Recognition of the arginine decarboxylase AaxB by a minibinder

The surface covered on AaxB, a bacterial pyruvoyl-dependent arginine decarboxylase, comprised one side of a helix, the loop and strand following it, and a second loop. A 90-residue minibinder met this surface with a four-stranded sheet. All structures and outcomes described here were computed, not measured.

Target sequence: MLPTPKSYTLVAAAAEGEKELTAFDRALLLAGIGNVNLVRVSSILPPGAEYREKLNIPPGSLVPIAYGSLSSTEPGALIAAAVAVGVGPDAGSFGVIMEFSGFCSQEEAEREVREMVIEAFRYREMPLKEIKVVGVEHRVVRCGCVFAAVPLWY

Starting binder sequence: EKNLTIKDLFDKLSDHPDKEVYIWYDAKDKDGDKVAYQLLYKNGKLYLSRIDKDGVSFAMGDSDGSSSSDITVDNDVLKALLKIIKEKLQ

The predicted pose of the binder on its target:
């Protein structure tokens, strides 16, 4: 049974590698979470989770995380990934996490995830106080990967 | 014409402290760009936020609405919100 995380951050990185999985692995390293296992969660920020600029996660940990990722081997292609977190005014309420990746600019990916968070709060009829957004773009050279994520931690 | 304030919205809502009111109101700014106002009245508290293309441009939560008198919302928007509030409280 996984305990409920109490903290989160937003990270994004892009990398080239010789293969898709090694480009992804390198993107994780550059994002600061390359030496952990990712346990994918969907769209809910735990109630009361505090934002931190950096999480101190021991190597080999199982990390609950929402993320978007895209790899491409098409030289010259522009790829991007972005994540967003929306929170309301009540510290005891849960928040919403959205992620996006595509053949687009960072600006386009960030706009997309912002709109997704806004839409999610509208559907839940929840008050929206703040949206945090991070993203990255990369022009593929040989085998590129973009990665954006909201890691959760204890 | 008399300018409405956020307090006028709260005063009307406070007549019905046990009611829950949610409004999503689509509007436009001076440049014609899309904006939205989100209003939630729940448990005697009023929340109001303005959302534009760059995200949340302001947000306020105040149990009586009076402490946010420095925040200015377009009078046409306040009139529209008040009308919707009256319809929902009828």
């Amino acid at each position: 049974m996984l305990p409920t995380p109490k903290s989160y951050t937003l990270v994004a990185a892009a990398a080239e590698g010789e293969k898709e999985l090694t480009a992804f692995d390198r993107a994780l390293l550059l994002a600061g979470i390359g030496n952990v296992n990712l346990v994918r969660v969907s769209s809910i920020l735990p109630p009361g989770a505090e934002y931190r600029e950096k999480l101190n996660i021991p190597p080999g940990s199982l990390v609950p995380i929402a993320y978007g990722s895209l790899s491409s081997t098409e030289p010259g292609a522009l790829i991007a990934a972005a994540v967003a977190v929306g929170v309301g005014p009540d510290a005891g309420s849960f928040g919403v996490i959205m992620e996006f990746s595509g053949f687009c600019s960072q600006e386009e990916a960030e706009r997309e995830v912002r709109e997704m968070v806004i839409e999610a709060f509208r559907y839940r009829e929840m008050p929206l106080k703040e949206i945090k957004v991070v993203g990255v773009e990369h022009r593929v050279v040989r085998c590129g990967c973009v990665f954006a994520a909201v890691p959760l931690w204890y | 014409e008399k300018n409405l304030t956020i307090k006028d919205l709260f005063d009307k809502l406070s007549d019905h402290p046990d009611k829950e009111v949610y409004i999503w109101y689509d509007a436009k700014d001076k440049d014609g760009d899309k904006v939205a106002y989100q209003l939630l009245y729940k448990n005697g508290k009023l929340y109001l936020s303005r959302i534009d293309k760059d995200g949340v441009s302001f947000a306020m939560g105040d149990s009586d609405g009076s402490s946010s008198s420095d925040i200015t919302v377009d009078n046409d928007v306040l009139k529209a919100l008040l009308k919707i509030i009256k319809e929902k409280l009828q």

In the starting design, which served as the first lead, binder W24 lay against target I118 and R122 in the helix, and binder I51 also met I118. Binder Y22 rested on target E125, while binder Q38, L40 and Y47 gathered around target P127. Binder V56 covered target L128 and K129.

1. With Y22N+S49K+V56L+A59V in place, predicted binding was far weaker than for the starting design, which was retained. Binder Y22, on the first strand, had packed against target E125, and binder V56, on the fourth, against target L128 and K129; the other two positions had only grazed the target. Losing the aromatic ring may have mattered, but the variant could not be placed reliably, and no mutation could be singled out.

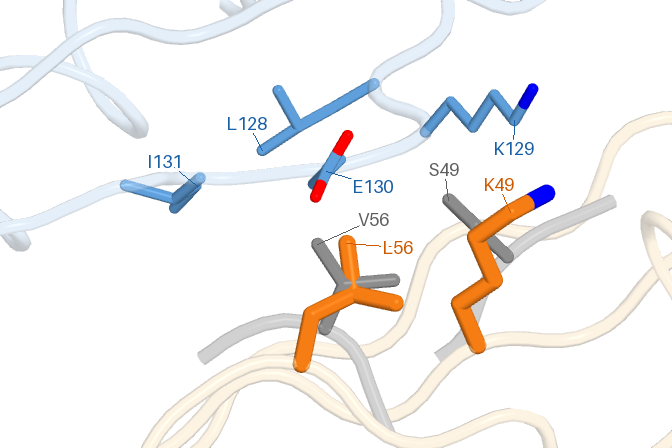
V56L and S49K are shown near target L128, K129, E130 and I131, with old side chains gray, new ones orange and target residues blue. Dashes in these pictures mark polar contacts in a single prediction; the text counts only contacts that most of the models share.

2. Variant Q38L behaved in the model as a compromised binder and was set aside. On the second strand, glutamine had hydrogen-bonded to the backbone of target M126 and L128 and leaned on P127. Leucine, lacking a polar group, merely brushed M126 and L128, suggesting that a bulky hydrocarbon was poorly suited to this stretch of backbone.

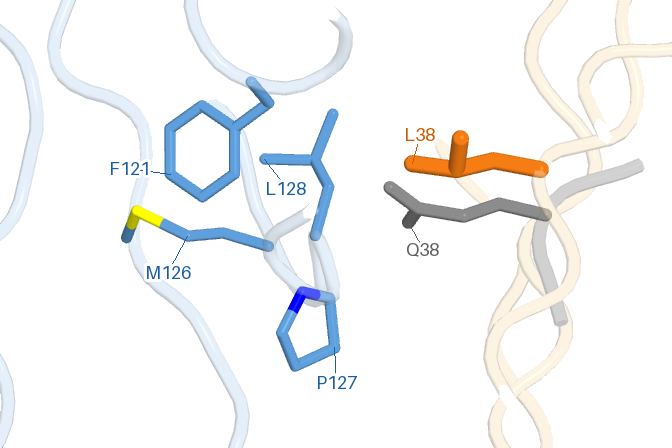
Q38L is shown beside target F121, M126, P127 and L128.

3. Put simply, Y22H+S49Y+I51V+K53Q was predicted to make the binder stick far less tightly, and it was discarded. The mutations shrank the side chains facing target E125 and I118, introduced a large ring near L128 and removed a charge near R114. Lost packing or crowding might have been responsible, but no dependable complex emerged to distinguish them.

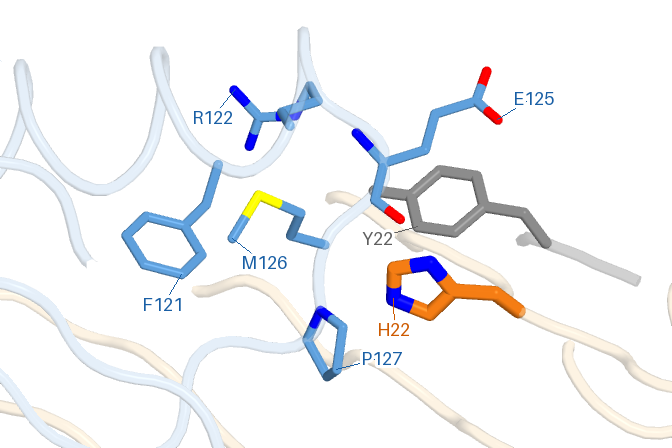
Y22H is shown with target F121, R122, E125, M126 and P127.

4. The L40I+Y47L+I51Y+V56A variant performed far worse than the current lead in the calculations and was dropped. Binder L40 and Y47 had shared target P127, with the tyrosine also reaching P89, while binder I51 and V56 had met the target's helix and strand. Reshaping so much packing at once probably spoiled the fit, although the new binding geometry was uncertain.

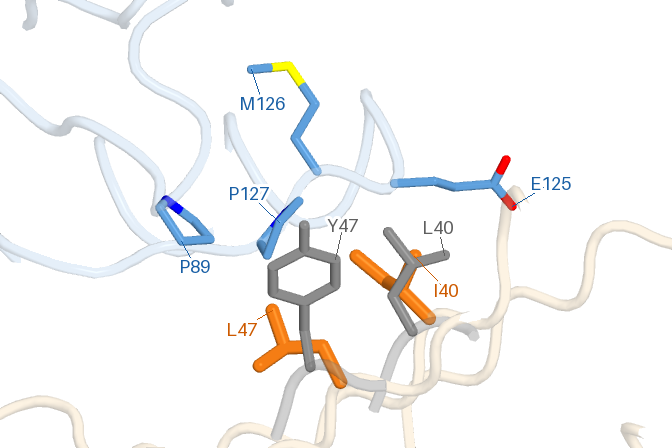
Y47L and L40I are shown near target P89, E125, M126 and P127.

5. Checked in silico, G55D looked like an upgrade and became the current lead. The glycine, on the fourth strand, had scarcely reached target R114. Afterwards, the backbones of binder D55 and K53 both hydrogen-bonded to that arginine. Aspartate is less flexible than glycine and may have steadied the adjoining turn, and its negative charge would also suit an arginine neighbor.

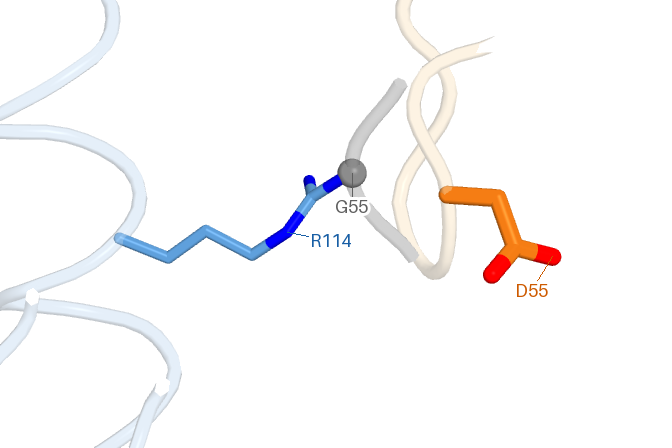
G55D is shown beside target R114.

6. With F58V in place, computed binding was weaker than for the current lead, which stood. The phenylalanine on the fourth strand had spanned target P89 and K129, whereas valine reached only K129. Binder Q38 gained packing against target P127, and binder Y47 a hydrogen bond to the target's L128 backbone, but in this setting these apparently did not compensate.

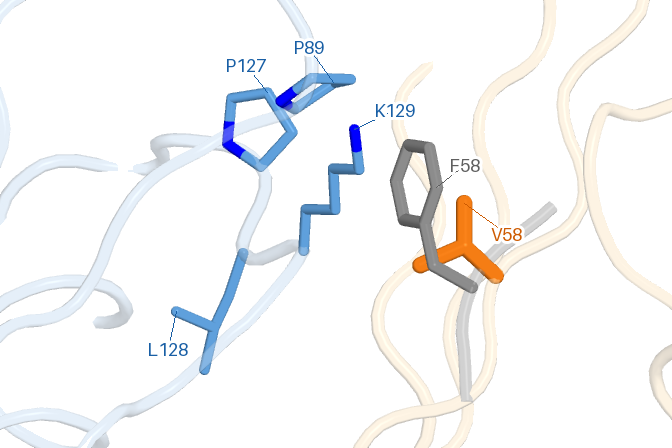
F58V is shown with target P89, P127, L128 and K129.

7. Variant D54N was modelled as a binder equivalent to the current lead and was not adopted. Both aspartate and asparagine at this loop position only skimmed target R114, so the charge seemed to contribute little.

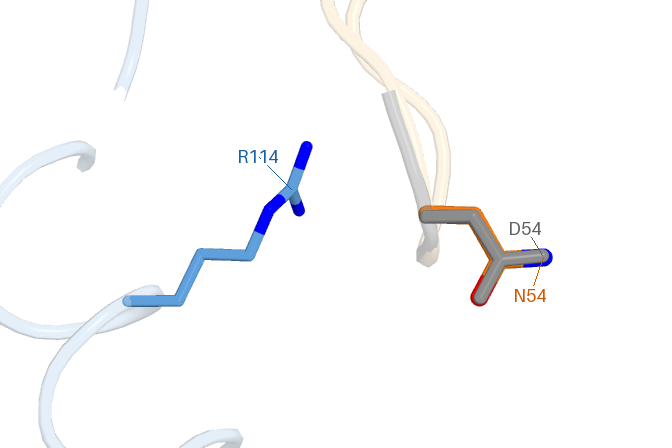
D54N is shown near target R114.

8. E20K+Q38A+L40V+D74P was predicted to make the binder stick more tightly, and all four mutations were carried forward. Binder K20, in a loop, came into slight contact with the oppositely charged target E125. Binder V40 preserved the packing against target P127, and loop position 74 had no lasting contact before or after. Alanine at binder position 38 gave up the hydrogen bonds to the backbone of target M126 and L128, which were therefore dispensable in this combination. The contacts did not reveal the source of the gain.

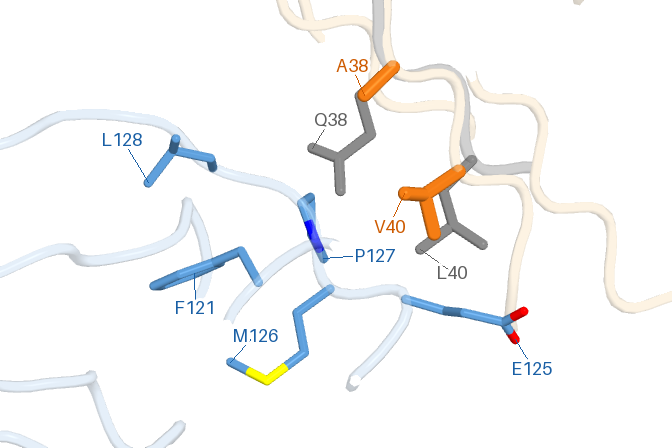
Q38A and L40V are shown with target F121, E125, M126, P127 and L128.

9. Against the target, the Y47E variant was predicted to perform far worse than the current lead and was rejected. The tyrosine on the third strand had bridged target P89 and P127, and with glutamate no reliable placement was found. Aromatic rings stack well against proline, and a flexible, charged side chain was presumably a poor substitute.

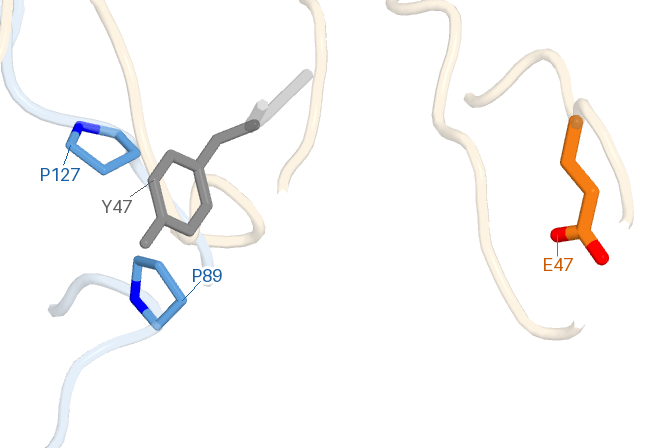
Y47E is shown laid onto the earlier design's pose, near target P89 and P127.

10. Examined computationally, F58V+G61I looked like an upgrade and became the current lead. Valine again kept target K129 and lost P89, but binder Y47 now packed against target D90 and hydrogen-bonded to it. Binder position 61, also on the fourth strand, made no persistent contact as either residue. Since F58V alone had been unfavorable, the difference could have come from G61I, from the mutations of variant 8, or from both.

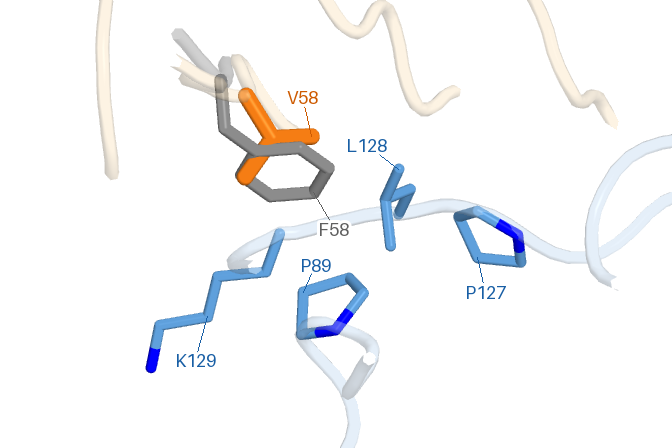
F58V is shown beside target P89, P127, L128 and K129.

11. With D15K+Y41F in place, expected binding was about the same as for the current lead, which was kept. Neither binder position 15, in the first helix, nor 41, on the second strand, engaged the target steadily before or after.

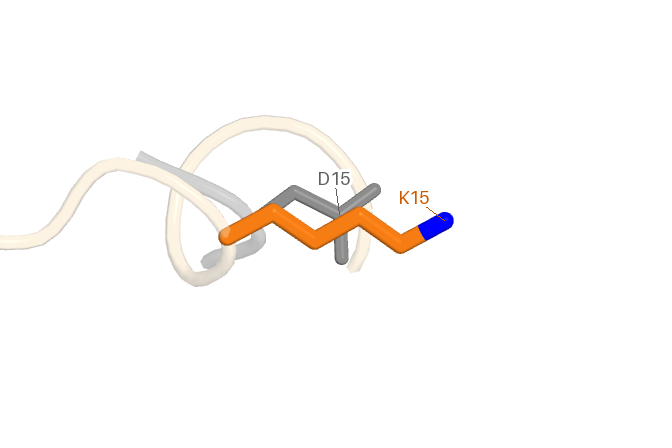
D15K is shown, with no target residue close enough to draw.

12. Variant D15K behaved in the model much like the current lead and was not retained. Tested alone, this charge reversal again made no stable target contact, arguing against two opposing effects having cancelled in the preceding variant.

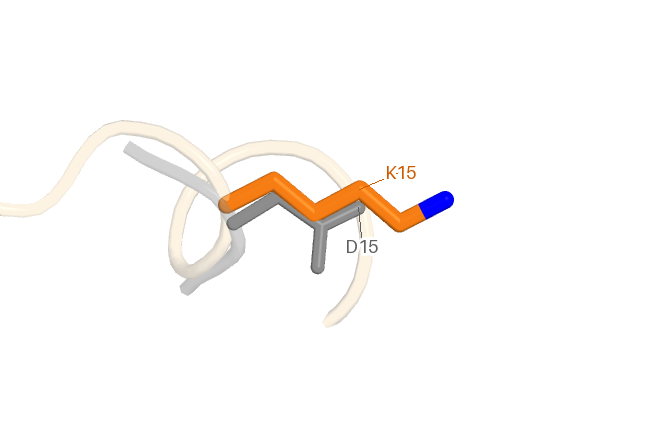
D15K is shown without target residues, none being near enough.

13. Put simply, V40L was predicted to leave the binder sticking about as before, and valine stayed. Both aliphatic side chains rested on target P127. Binder K20 gained packing and a salt bridge with target E125, without evident benefit. This reversal suggested that L40V had not been the main source of improvement in variant 8.

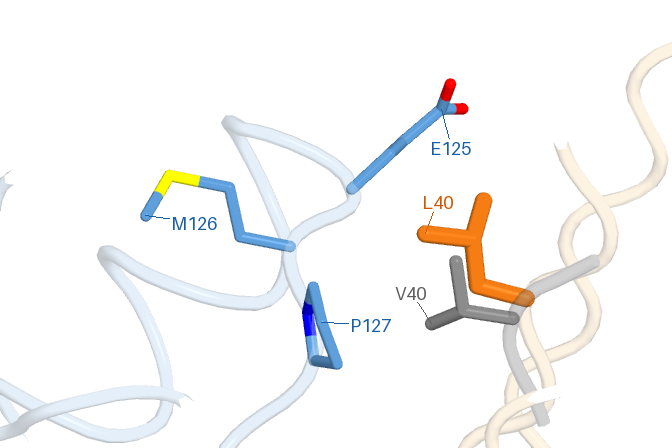
V40L is shown with target E125, M126 and P127.

14. The I71V variant performed on par with the current lead in the calculations and was passed over. Neither residue at this binder loop position held a target contact, so removing one carbon probably left the interface undisturbed.

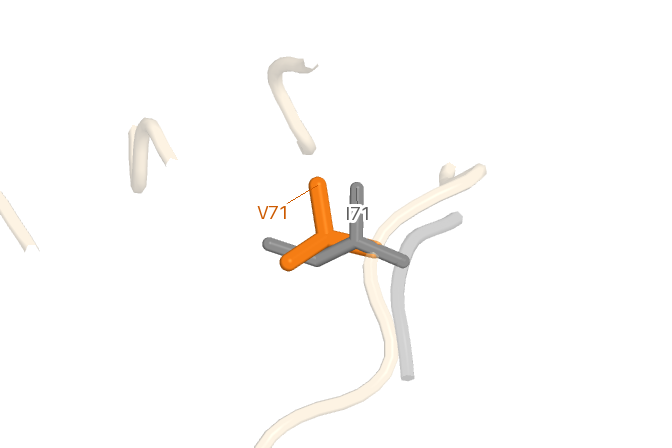
I71V is shown, with no target residue in drawing range.

15. Checked in silico, Y47H+V58A looked like a large downgrade and was rejected. Histidine still lay against target P89 and P127 but lost the tyrosine's packing and hydrogen bond with D90. Alanine no longer maintained the valine's contact with target K129. Both replacements seemed too short, although their effects could not be separated.

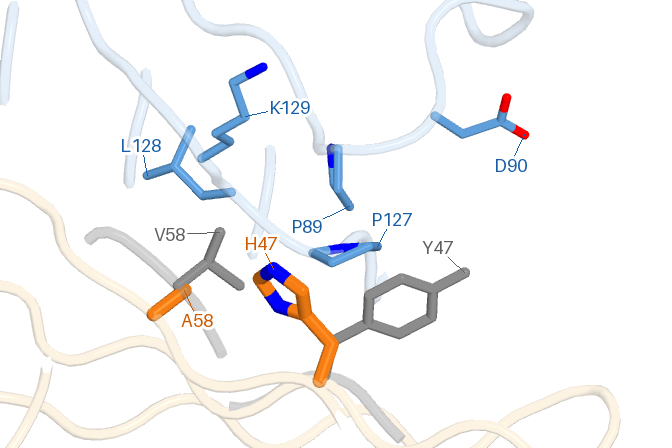
Y47H and V58A are shown with target P89, D90, P127, L128 and K129.

16. With K53R in place, predicted binding was about the same, and the current lead was unchanged. This loop residue kept its backbone hydrogen bond to target R114. As arginine, it added a salt bridge with target E107, packed against target R111 and hydrogen-bonded to it through its own backbone. Repulsion from the positive charge of R111 may have offset these gains.

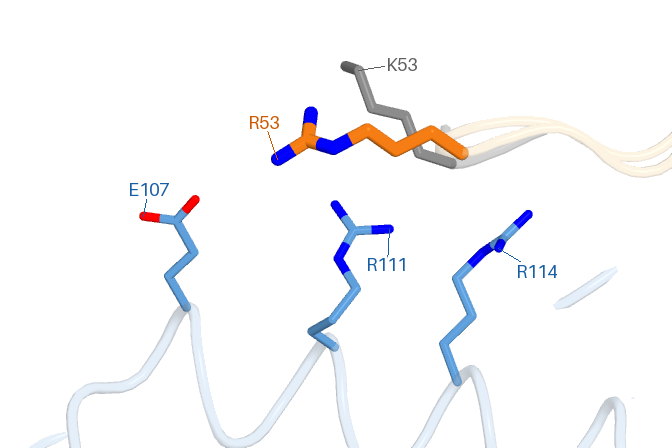
K53R is shown near target E107, R111 and R114.

17. Variant T72K was computed to be equivalent to the current lead and was not taken up. Neither threonine nor lysine in this binder loop touched the target consistently, so the added charge apparently found no partner there.

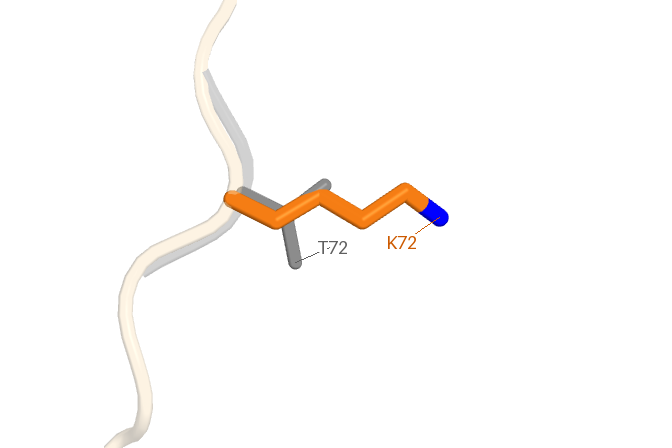
T72K is shown, with no target residue near enough to include.

The best design overall was variant 10, which carried E20K+Q38A+L40V+G55D+F58V+G61I+D74P. It was predicted to bind far better than the starting design, and its interface was modelled with confidence.

Final binder sequence: EKNLTIKDLFDKLSDHPDKKVYIWYDAKDKDGDKVAYALVYKNGKLYLSRIDKDDVSVAMIDSDGSSSSDITVPNDVLKALLKIIKEKLQ

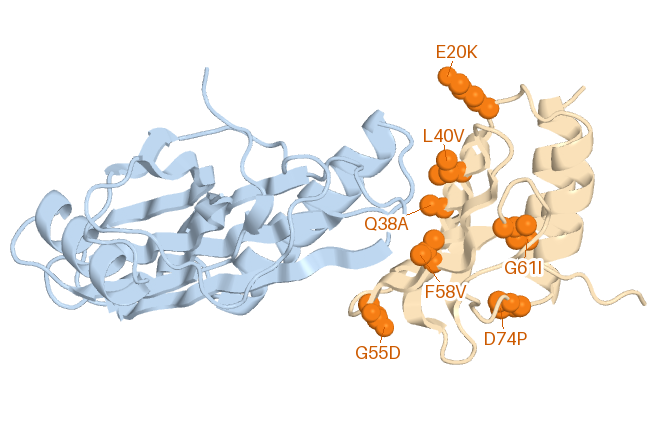
The final complex is shown with the target pale blue, the binder pale orange and the side chains that differ from the start as orange spheres.

For this target, the predictions favored a tyrosine at binder position 47, with its ring against target P89 and P127 and a hydrogen bond to D90. Hydrophobic binder residues surrounded it: valine or leucine at 40 against target P127, M60 against P89, V56 against L128, K129 and I131, and V58 against K129, the last favored only alongside other mutations. The binder's aromatic Y22 and W24 covered target E125 and the helix, although neither was tested alone. Among polar contacts, the preferred design had binder S49 bonded to the target's L128 backbone, and an aspartate at 55, with the backbones of binder D52, K53 and D55 holding target R114.

The predictions argued against glutamate at binder position 47, leucine at 38, shortening 47 and 58 together, and extensive reshaping of the packing face in one step. Charge changes at binder positions 15, 54 and 72 offered no expected advantage.